# A nanobody against a streptococcal FabZ family protein

The starting nanobody covered a helix of the target and the strands on either side of it, a surface of aliphatic side chains, small polar residues and accessible backbone groups. The target was a 3-hydroxyacyl-ACP dehydratase FabZ family protein from Streptococcus, possibly one domain of it. All structures and binding effects described here were predicted, and none was measured.

Target sequence: MDKISMIDNIIYLDTHRIITERRLTMSEDVFGDHFPLFPVLPGVLLLEMISQSLTLFLASFQFPNFFELNFEKVKFQNYARPGDCLKAEIVLKKETIKEYTFSADIKTDTKSIAKIKKIKIIKKGY

Starting nanobody (VHH): EVQLVESGGGLVQPGGSLRLSCAASGVISNVLVMGWFRQAPGKGREFVATHLSYGSSDRTNYADSVKGRFTISRDNAGNSVYLQMNSLRAEDTAVYYCLFVTWRGGGPWGYDDYWGQGTQVTVSS

Predicted structure:
Amino acid sequence: MDKISMIDNIIYLDTHRIITERRLTMSEDVFGDHFPLFPVLPGVLLLEMISQSLTLFLASFQFPNFFELNFEKVKFQNYARPGDCLKAEIVLKKETIKEYTFSADIKTDTKSIAKIKKIKIIKKGY
Amino acid sequence: EVQLVESGGGLVQPGGSLRLSCAASGVISNVLVMGWFRQAPGKGREFVATHLSYGSSDRTNYADSVKGRFTISRDNAGNSVYLQMNSLRAEDTAVYYCLFVTWRGGGPWGYDDYWGQGTQVTVSS
């Protein structure tokens, strides 16, 4: 069974941020089983988009392997629906000896979908 | 079972050039990243250059200290990665490690990295 990809394209990538893109269509399996008369993307798949975007970022610059990933202060502001083109922007905000801190924002051209003010990634010891 | 085999290191004068090569000894599927990192004596391992391939997206990134002087490339089969190093400086002296990253899907826990044993590059008069 194939894993659901929440990323179609990478719009931008450098050592401090990544921007990814996912177009939602009516034919997505994620809509068919969830509120069929009023399709919305489940919040867990918005978090999966952020996790997959982080994976692309971390892999590209080989940040230390991690034991723990914590999403803090998650806010879901609007529904994501068929026809939306989601852009996820993840920004490296802070690095200490023990952890990395990121922020994340998912939006369309017209509406904010989700914001995460703090994503902590705990560094694994070398 | 996959091993990465690096070659092309050596001693070179400042201003000179070297080409590093890295080949996988087995079949690797789902390669997400190919790249090069380096470690100078007494320092941590640092990013040099990576090539990310995901879907139809390809992204190449360089450390600021090597941009314009180093070029990463790969063969068409995707089993080998190269680093062309021009205008070498003393500060480029390090052990250079090649990196392949594979990704099975999911979040940060779902990728695997493969490292070579390293090849020494020494830039000295």

Numbering runs sequentially along each chain and follows no antibody scheme. Every substitution was in the binder, and each mutant was compared with the parent sequence, the best design up to that point.

## 1. L32H/V33P

The predicted outcome of L32H/V33P for target engagement was a large loss. In CDR1, L32 had rested against target L56, and V33 against target A59 and S60. The mutant could not be placed reliably. A polar histidine may have suited this helix face poorly, or proline may have distorted the loop.

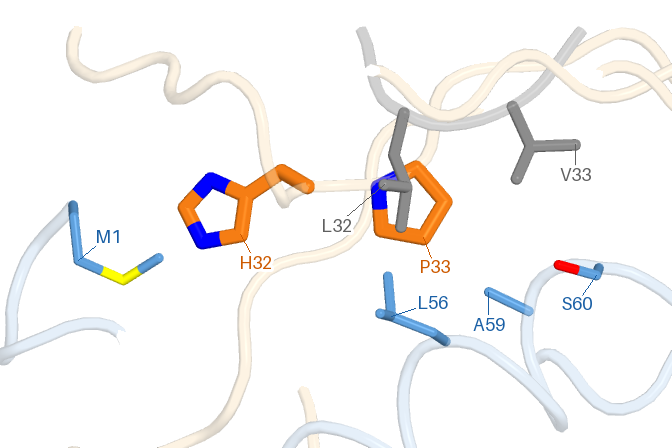
L32H/V33P with target L56, A59 and S60, showing old side chains in gray, new ones in orange and target residues in blue. These views use one predicted model apiece and draw its polar contacts as dashes; the text goes by what most predictions agree on, which may be fewer bonds.

## 2. T50I/W103Y

Following T50I/W103Y, predicted binding was greatly reduced. T50 in CDR2 had hydrogen-bonded to the backbone of target S60, while W103 in CDR3 lay across target Q52, T55 and L56. No dependable complex emerged. Isoleucine lacks threonine's hydroxyl and tyrosine offers less ring surface than tryptophan, so either could have been responsible.

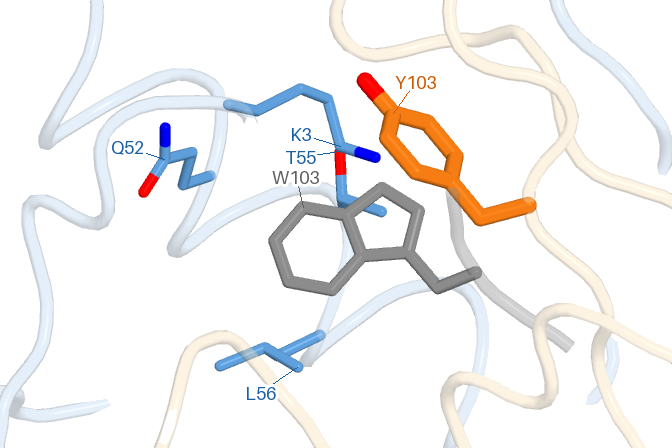
W103Y with target K3, Q52, T55 and L56.

## 3. G107V/Y111E/D113N

For modelled binding, the CDR3 substitutions G107V/Y111E/D113N were beneficial, and this mutant became the parent sequence. Binder residue 107 traded a backbone hydrogen bond to target T55 for contact with target S5. E111 only grazed target T55, where tyrosine had packed, and N113 gave up the aspartate's hydrogen bond to target Q62. Binder P108 also left target L69, and binder W109 left target F67 and E68. These mostly lost contacts did not explain the gain.

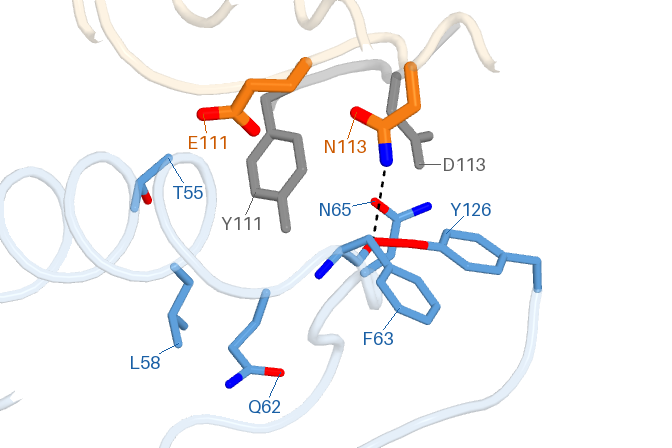
Y111E/D113N with target T55, L58, Q62 and F63.

## 4. G55K

The G55K mutant was predicted to bind more tightly than the parent sequence and replaced it. The CDR2 glycine had made no lasting contact. Lysine hydrogen-bonded to target S5 and the backbone of target I7, and lay against target D8. Its long, positively charged side chain probably suited this cluster of oxygen atoms beside an acidic residue.

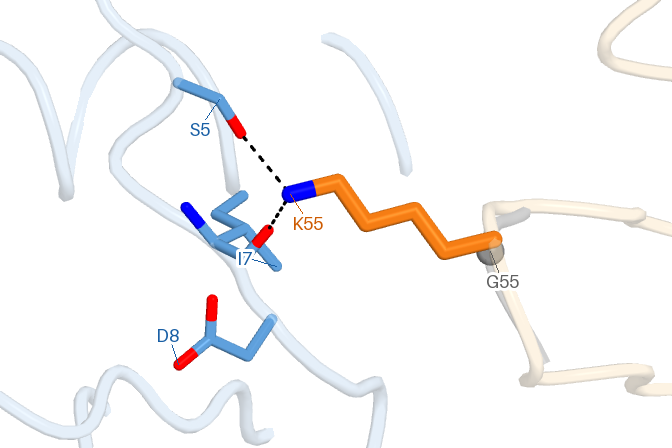
G55K with target S5, I7 and D8.

## 5. K55E/S57P/V101I

Computed affinity after K55E/S57P/V101I was much reduced, and the mutant's position on the target was uncertain. Glutamate reversed the binder's charge beside target D8. Proline removed the CDR2 serine hydroxyl that had bonded to the backbone of target I10. V101 in CDR3 had only brushed target A59, making the CDR2 substitutions the likelier causes.

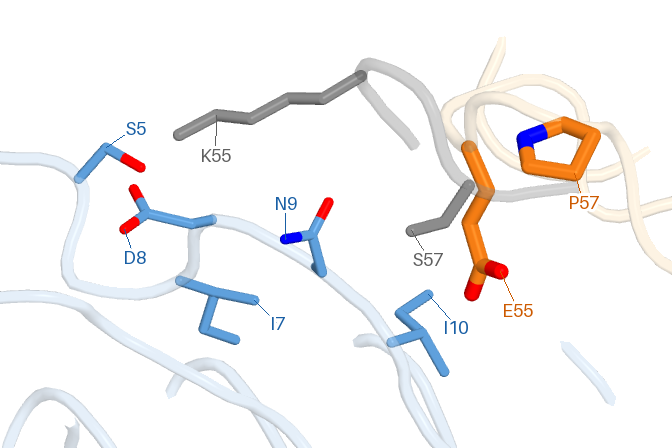
K55E/S57P, laid onto the parent's pose, with target S5, I7, D8 and I10.

## 6. R59Y/L99G

The predicted effect of R59Y/L99G on binding was neutral, so the parent sequence stayed. Like arginine, Y59 in CDR2 hydrogen-bonded to the backbone of target I10 and I11 and touched target I10 and L13. This suggested that reach and hydrogen bonding mattered more here than charge. L99 in CDR3 had by then no persistent contact. Its glycine replacement skimmed target F63, which binder V33 and V101 now also met, without net benefit.

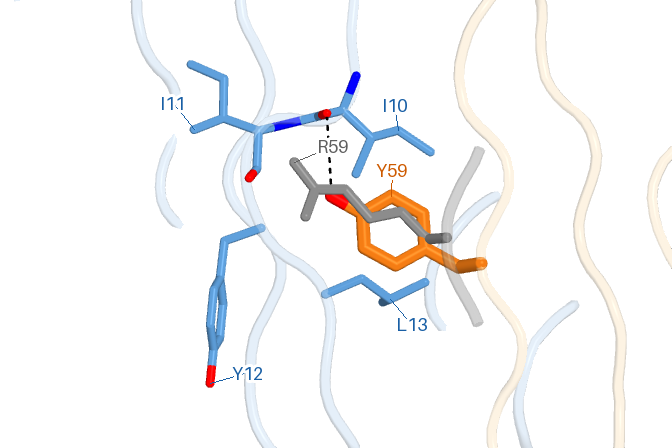
R59Y with target I10, I11, Y12 and L13.

## 7. Y54R

For target engagement, Y54R brought a large predicted loss. This CDR2 tyrosine had hydrogen-bonded to target S5 and the backbone of target I7, while nestling against target I7 and L56. The mutant had no trustworthy placement. Arginine can donate hydrogen bonds, but its flexible, charged side chain was probably a poor replacement for a ring between aliphatic residues.

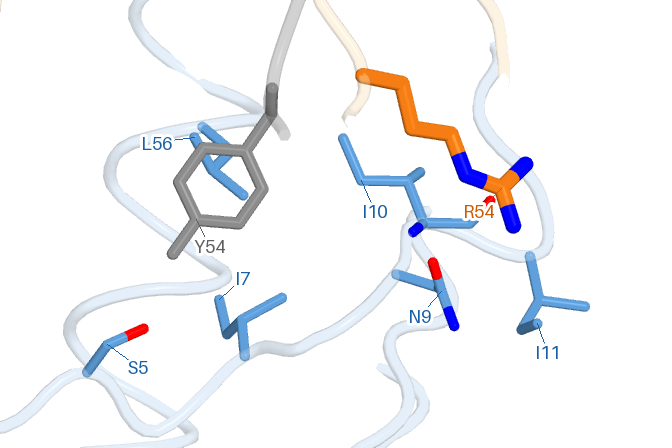
Y54R, laid onto the parent's pose, with target S5, I7, I10 and L56.

## 8. W103R

Following W103R, modelled binding fell sharply. Tryptophan had covered Q52, T55 and L56 on the target helix, whereas arginine found no stable partner and the binder moved on the target. This single substitution suggested that the broad indole ring anchored CDR3, consistent with the loss in the mutant containing W103Y.

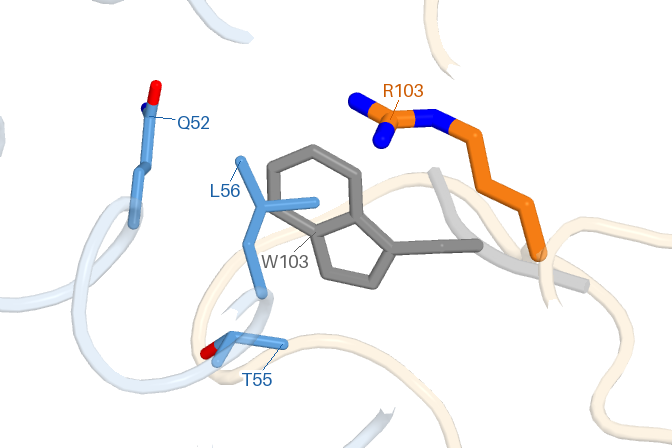
W103R with target Q52, T55 and L56.

## 9. T50P/Y54L

T50P/Y54L was predicted to be strongly detrimental to binding. It removed the CDR2 hydroxyls that had bonded to the backbone of target S60 (from T50) and to target S5 and the I7 backbone (from Y54). No reliable arrangement was found. Leucine preserved hydrophobicity without the ring, and proline may have strained the binder's strand, but their effects could not be separated.

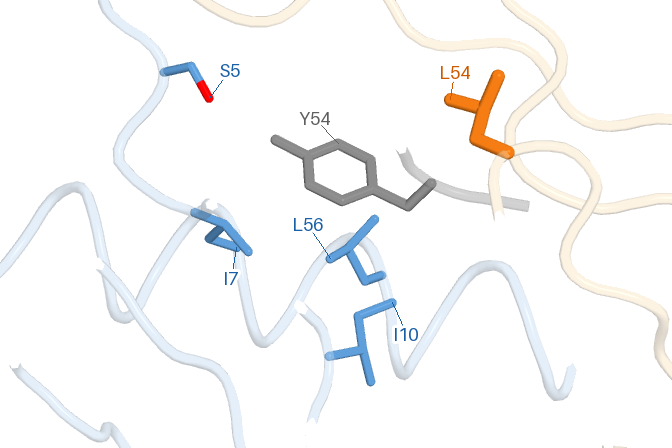
Y54L, laid onto the parent's pose, with target S5, I7, I10 and L56.

## 10. L52N/S57F/L99S

The L52N/S57F/L99S mutant bound more weakly than the parent sequence in the prediction. In CDR2, residue 52 exchanged packing against target I10 for a hydrogen bond to target S60. F57 touched target I10 and L13 but lacked serine's bond to the I10 backbone. Binder R59 lost that same backbone partner and its packing against both residues, perhaps crowded out by the ring. Binder residue 99 remained out of contact, although binder V101 gained contact with target A59.

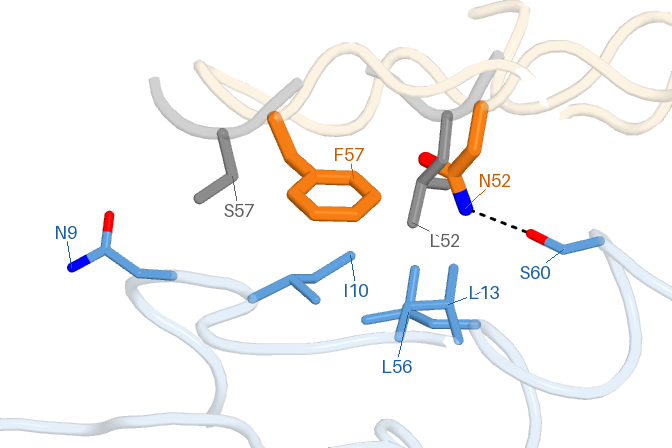
L52N/S57F with target I10, L13, L56 and S60.

## 11. S56V

Predicted affinity after S56V was essentially unchanged, and the parent sequence was retained. The CDR2 serine had no regular partner, and valine only skirted target D8 and N9. Binder S57 gained a hydrogen bond to target N9 without evident benefit. Binder position 56 appeared to be peripheral.

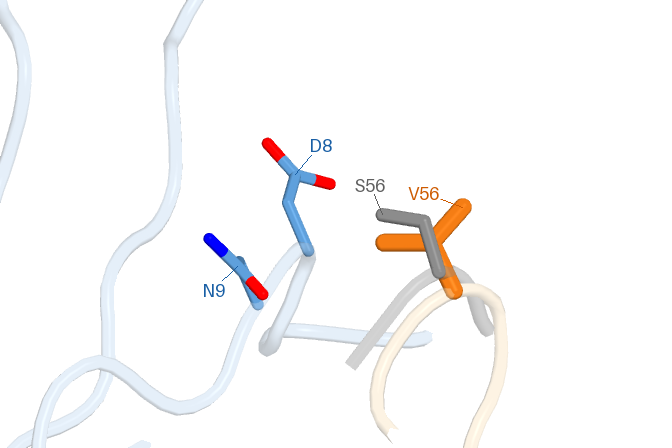
S56V with target D8 and N9.

## 12. V107S/P108L

The computed effect of V107S/P108L on binding was neutral, and neither CDR3 substitution was kept. V107 had by then only glancing contacts with target S51, T55 and L69, and serine's contacts with target E48 and T55 were similarly faint. Leucine settled against target T55, whereas proline had just brushed target F66. A small gain and a small loss may have cancelled, or neither substitution mattered much.

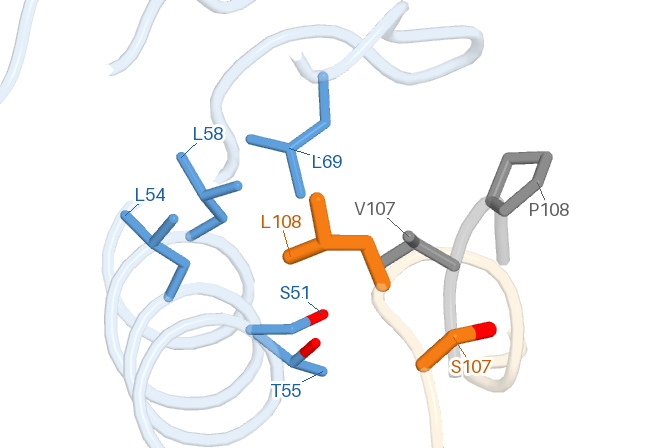
V107S/P108L, with the parent laid onto the new pose, beside target S51, T55, L58 and L69.

## 13. L52I/P108L

The predicted outcome of L52I/P108L was improved engagement, making this mutant the parent sequence. I52 in CDR2 kept leucine's contact with target I10 and also reached target L56. L108 in CDR3 replaced proline's marginal contact with packing against target S51 and L69. Framework N61 gained a hydrogen bond to the backbone of target L13. Better filling of nonpolar surface was a plausible cause, though neither substitution was tested alone and P108L had brought no gain alongside V107S.

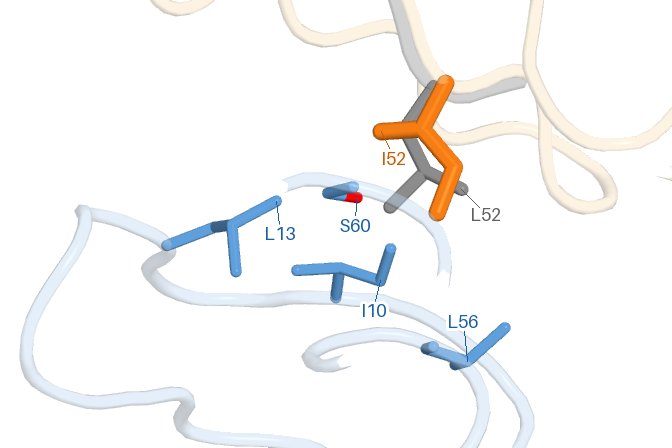
L52I with target I10, L13, L56 and S60.

## 14. S57G/R59Y/L108N

Following S57G/R59Y/L108N, expected binding was much weaker, and the complex could not be modelled with confidence. Glycine removed the serine side chain that had bonded to the backbone of target I10, and asparagine replaced the leucine beside target S51 and L69 with a polar group. R59Y had earlier preserved the bonds to the target strand, so suspicion fell more on the other substitutions or on the combination.

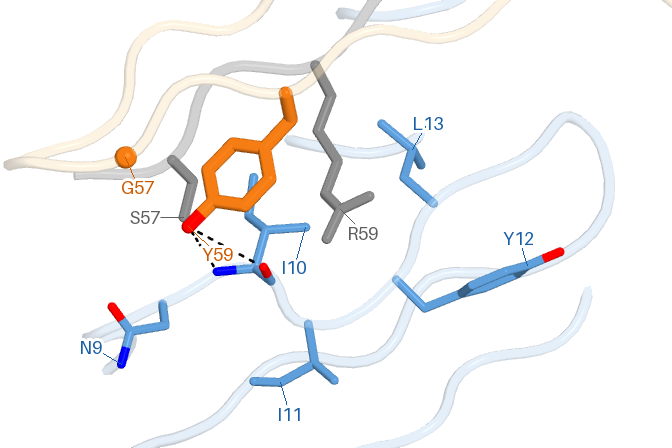
S57G/R59Y with target N9, I10, I11 and L13.

## 15. Y54P/S57V/W109Q

For predicted binding, Y54P/S57V/W109Q was highly detrimental. The CDR2 substitutions removed hydroxyls that had bonded to target S5 and the backbone of target I7 and I10, along with the tyrosine ring. In CDR3, polar glutamine replaced a tryptophan that by then lay against target L58, F67 and L69. With no credible placement and both loops altered, the loss could not be assigned to one substitution.

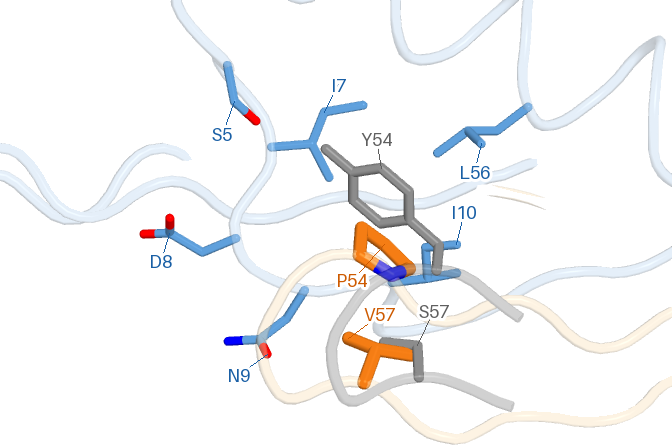
Y54P/S57V with target S5, I7, I10 and L56.

## 16. Y54F/S57L

Against the parent sequence, the Y54F/S57L mutant was predicted to bind far more weakly. The binder shifted, and F54 met target I4 in place of tyrosine's partners. L57 touched target N9 and I10 without serine's hydrogen bond. Binder K55 lost contact with target D8, and binder R59 lost its bonds to the backbone of target I10 and I11. The missing hydroxyls may have held CDR2 in register, although leucine's bulk could also have displaced it.

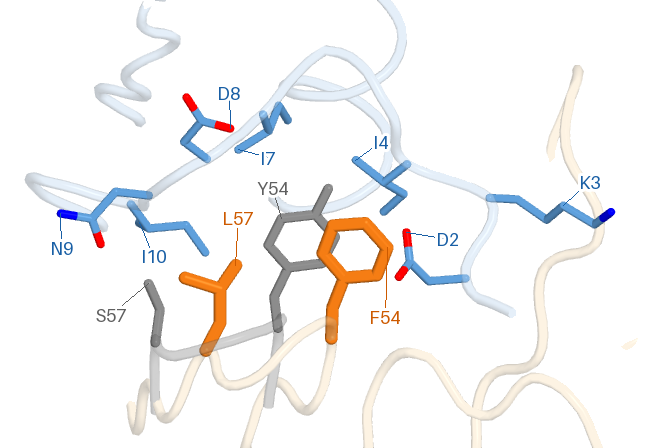
Y54F/S57L with target I4, I7, N9 and I10.

## 17. S57N/R59L

Modelled affinity after S57N/R59L was reduced. N57 preserved serine's contact with target I10, including the hydrogen bond to its backbone. L59 still touched target I10, but its hydrocarbon side chain could not bond to the backbone of target I10 and I11. That seemed the likelier cause, since tyrosine had kept those bonds in a neutral mutant.

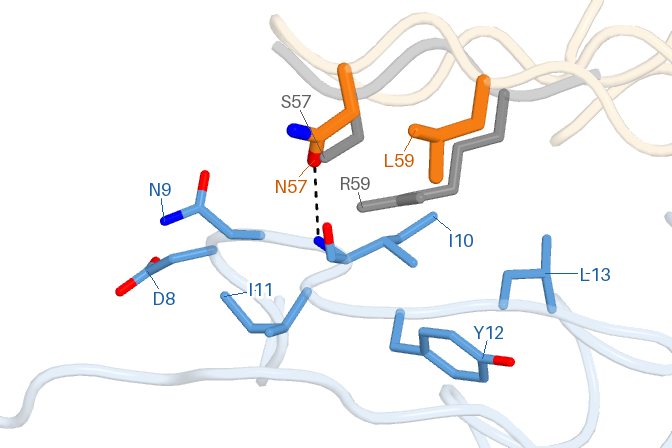
S57N/R59L with target N9, I10, I11 and L13.

## 18. D58E

The effect of D58E on binding was predicted to be neutral, leaving the parent sequence in place. Neither acid at this CDR2 position engaged the target consistently. Binder L108 lost contact with target S51, at no apparent cost.

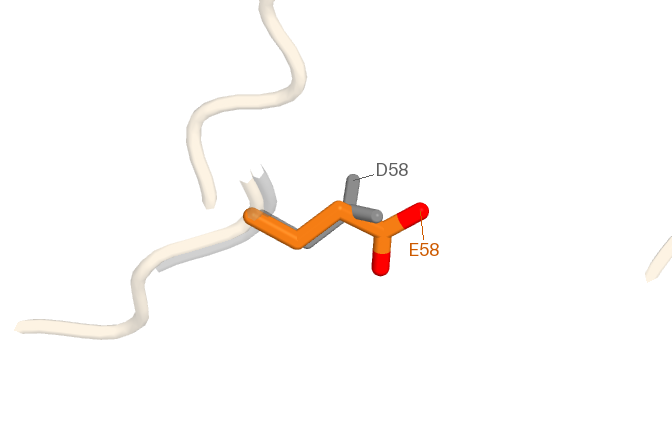
D58E, with no target residue close enough to be drawn.

## The final design and what the target wants

The best design was mutant 13, carrying L52I/G55K/G107V/P108L/Y111E/D113N. It was predicted to bind far better than the starting nanobody, with moderate confidence in its interface.

Final sequence: EVQLVESGGGLVQPGGSLRLSCAASGVISNVLVMGWFRQAPGKGREFVATHISYKSSDRTNYADSVKGRFTISRDNAGNSVYLQMNSLRAEDTAVYYCLFVTWRGGVLWGEDNYWGQGTQVTVSS

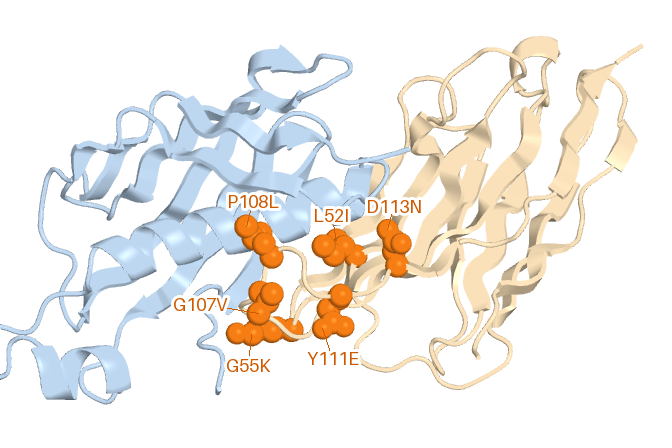
The final complex, with the target in pale blue, the binder in pale orange and side chains that differ from the start as orange spheres.

The predictions favored hydrogen bonding from CDR2 to the target's N-terminal segment. Single substitutions supported tyrosine at binder position 54, against target S5, I7 and L56, and lysine at 55, beside target D8. Combined substitutions suggested a small polar residue at binder position 57 and a long hydrogen-bond donor, arginine or tyrosine, at 59, both facing the target backbone around I10.

On the target helix, they favored tryptophan at binder position 103. Less direct evidence supported nonpolar residues at binder positions 32, 33, 52 and 108, threonine at 50 by target S60, and tryptophan at 109 against target L58, F67 and L69. Framework F37 and F47 covered target F61 but were never varied, while binder positions 56 and 58 tolerated the substitutions tried.

They disfavored arginine in place of binder Y54 or W103. Every mutant that introduced proline, or that removed hydrogen-bonding capacity at binder position 50, 54, 57 or 59, also lost predicted binding, though always with other substitutions present.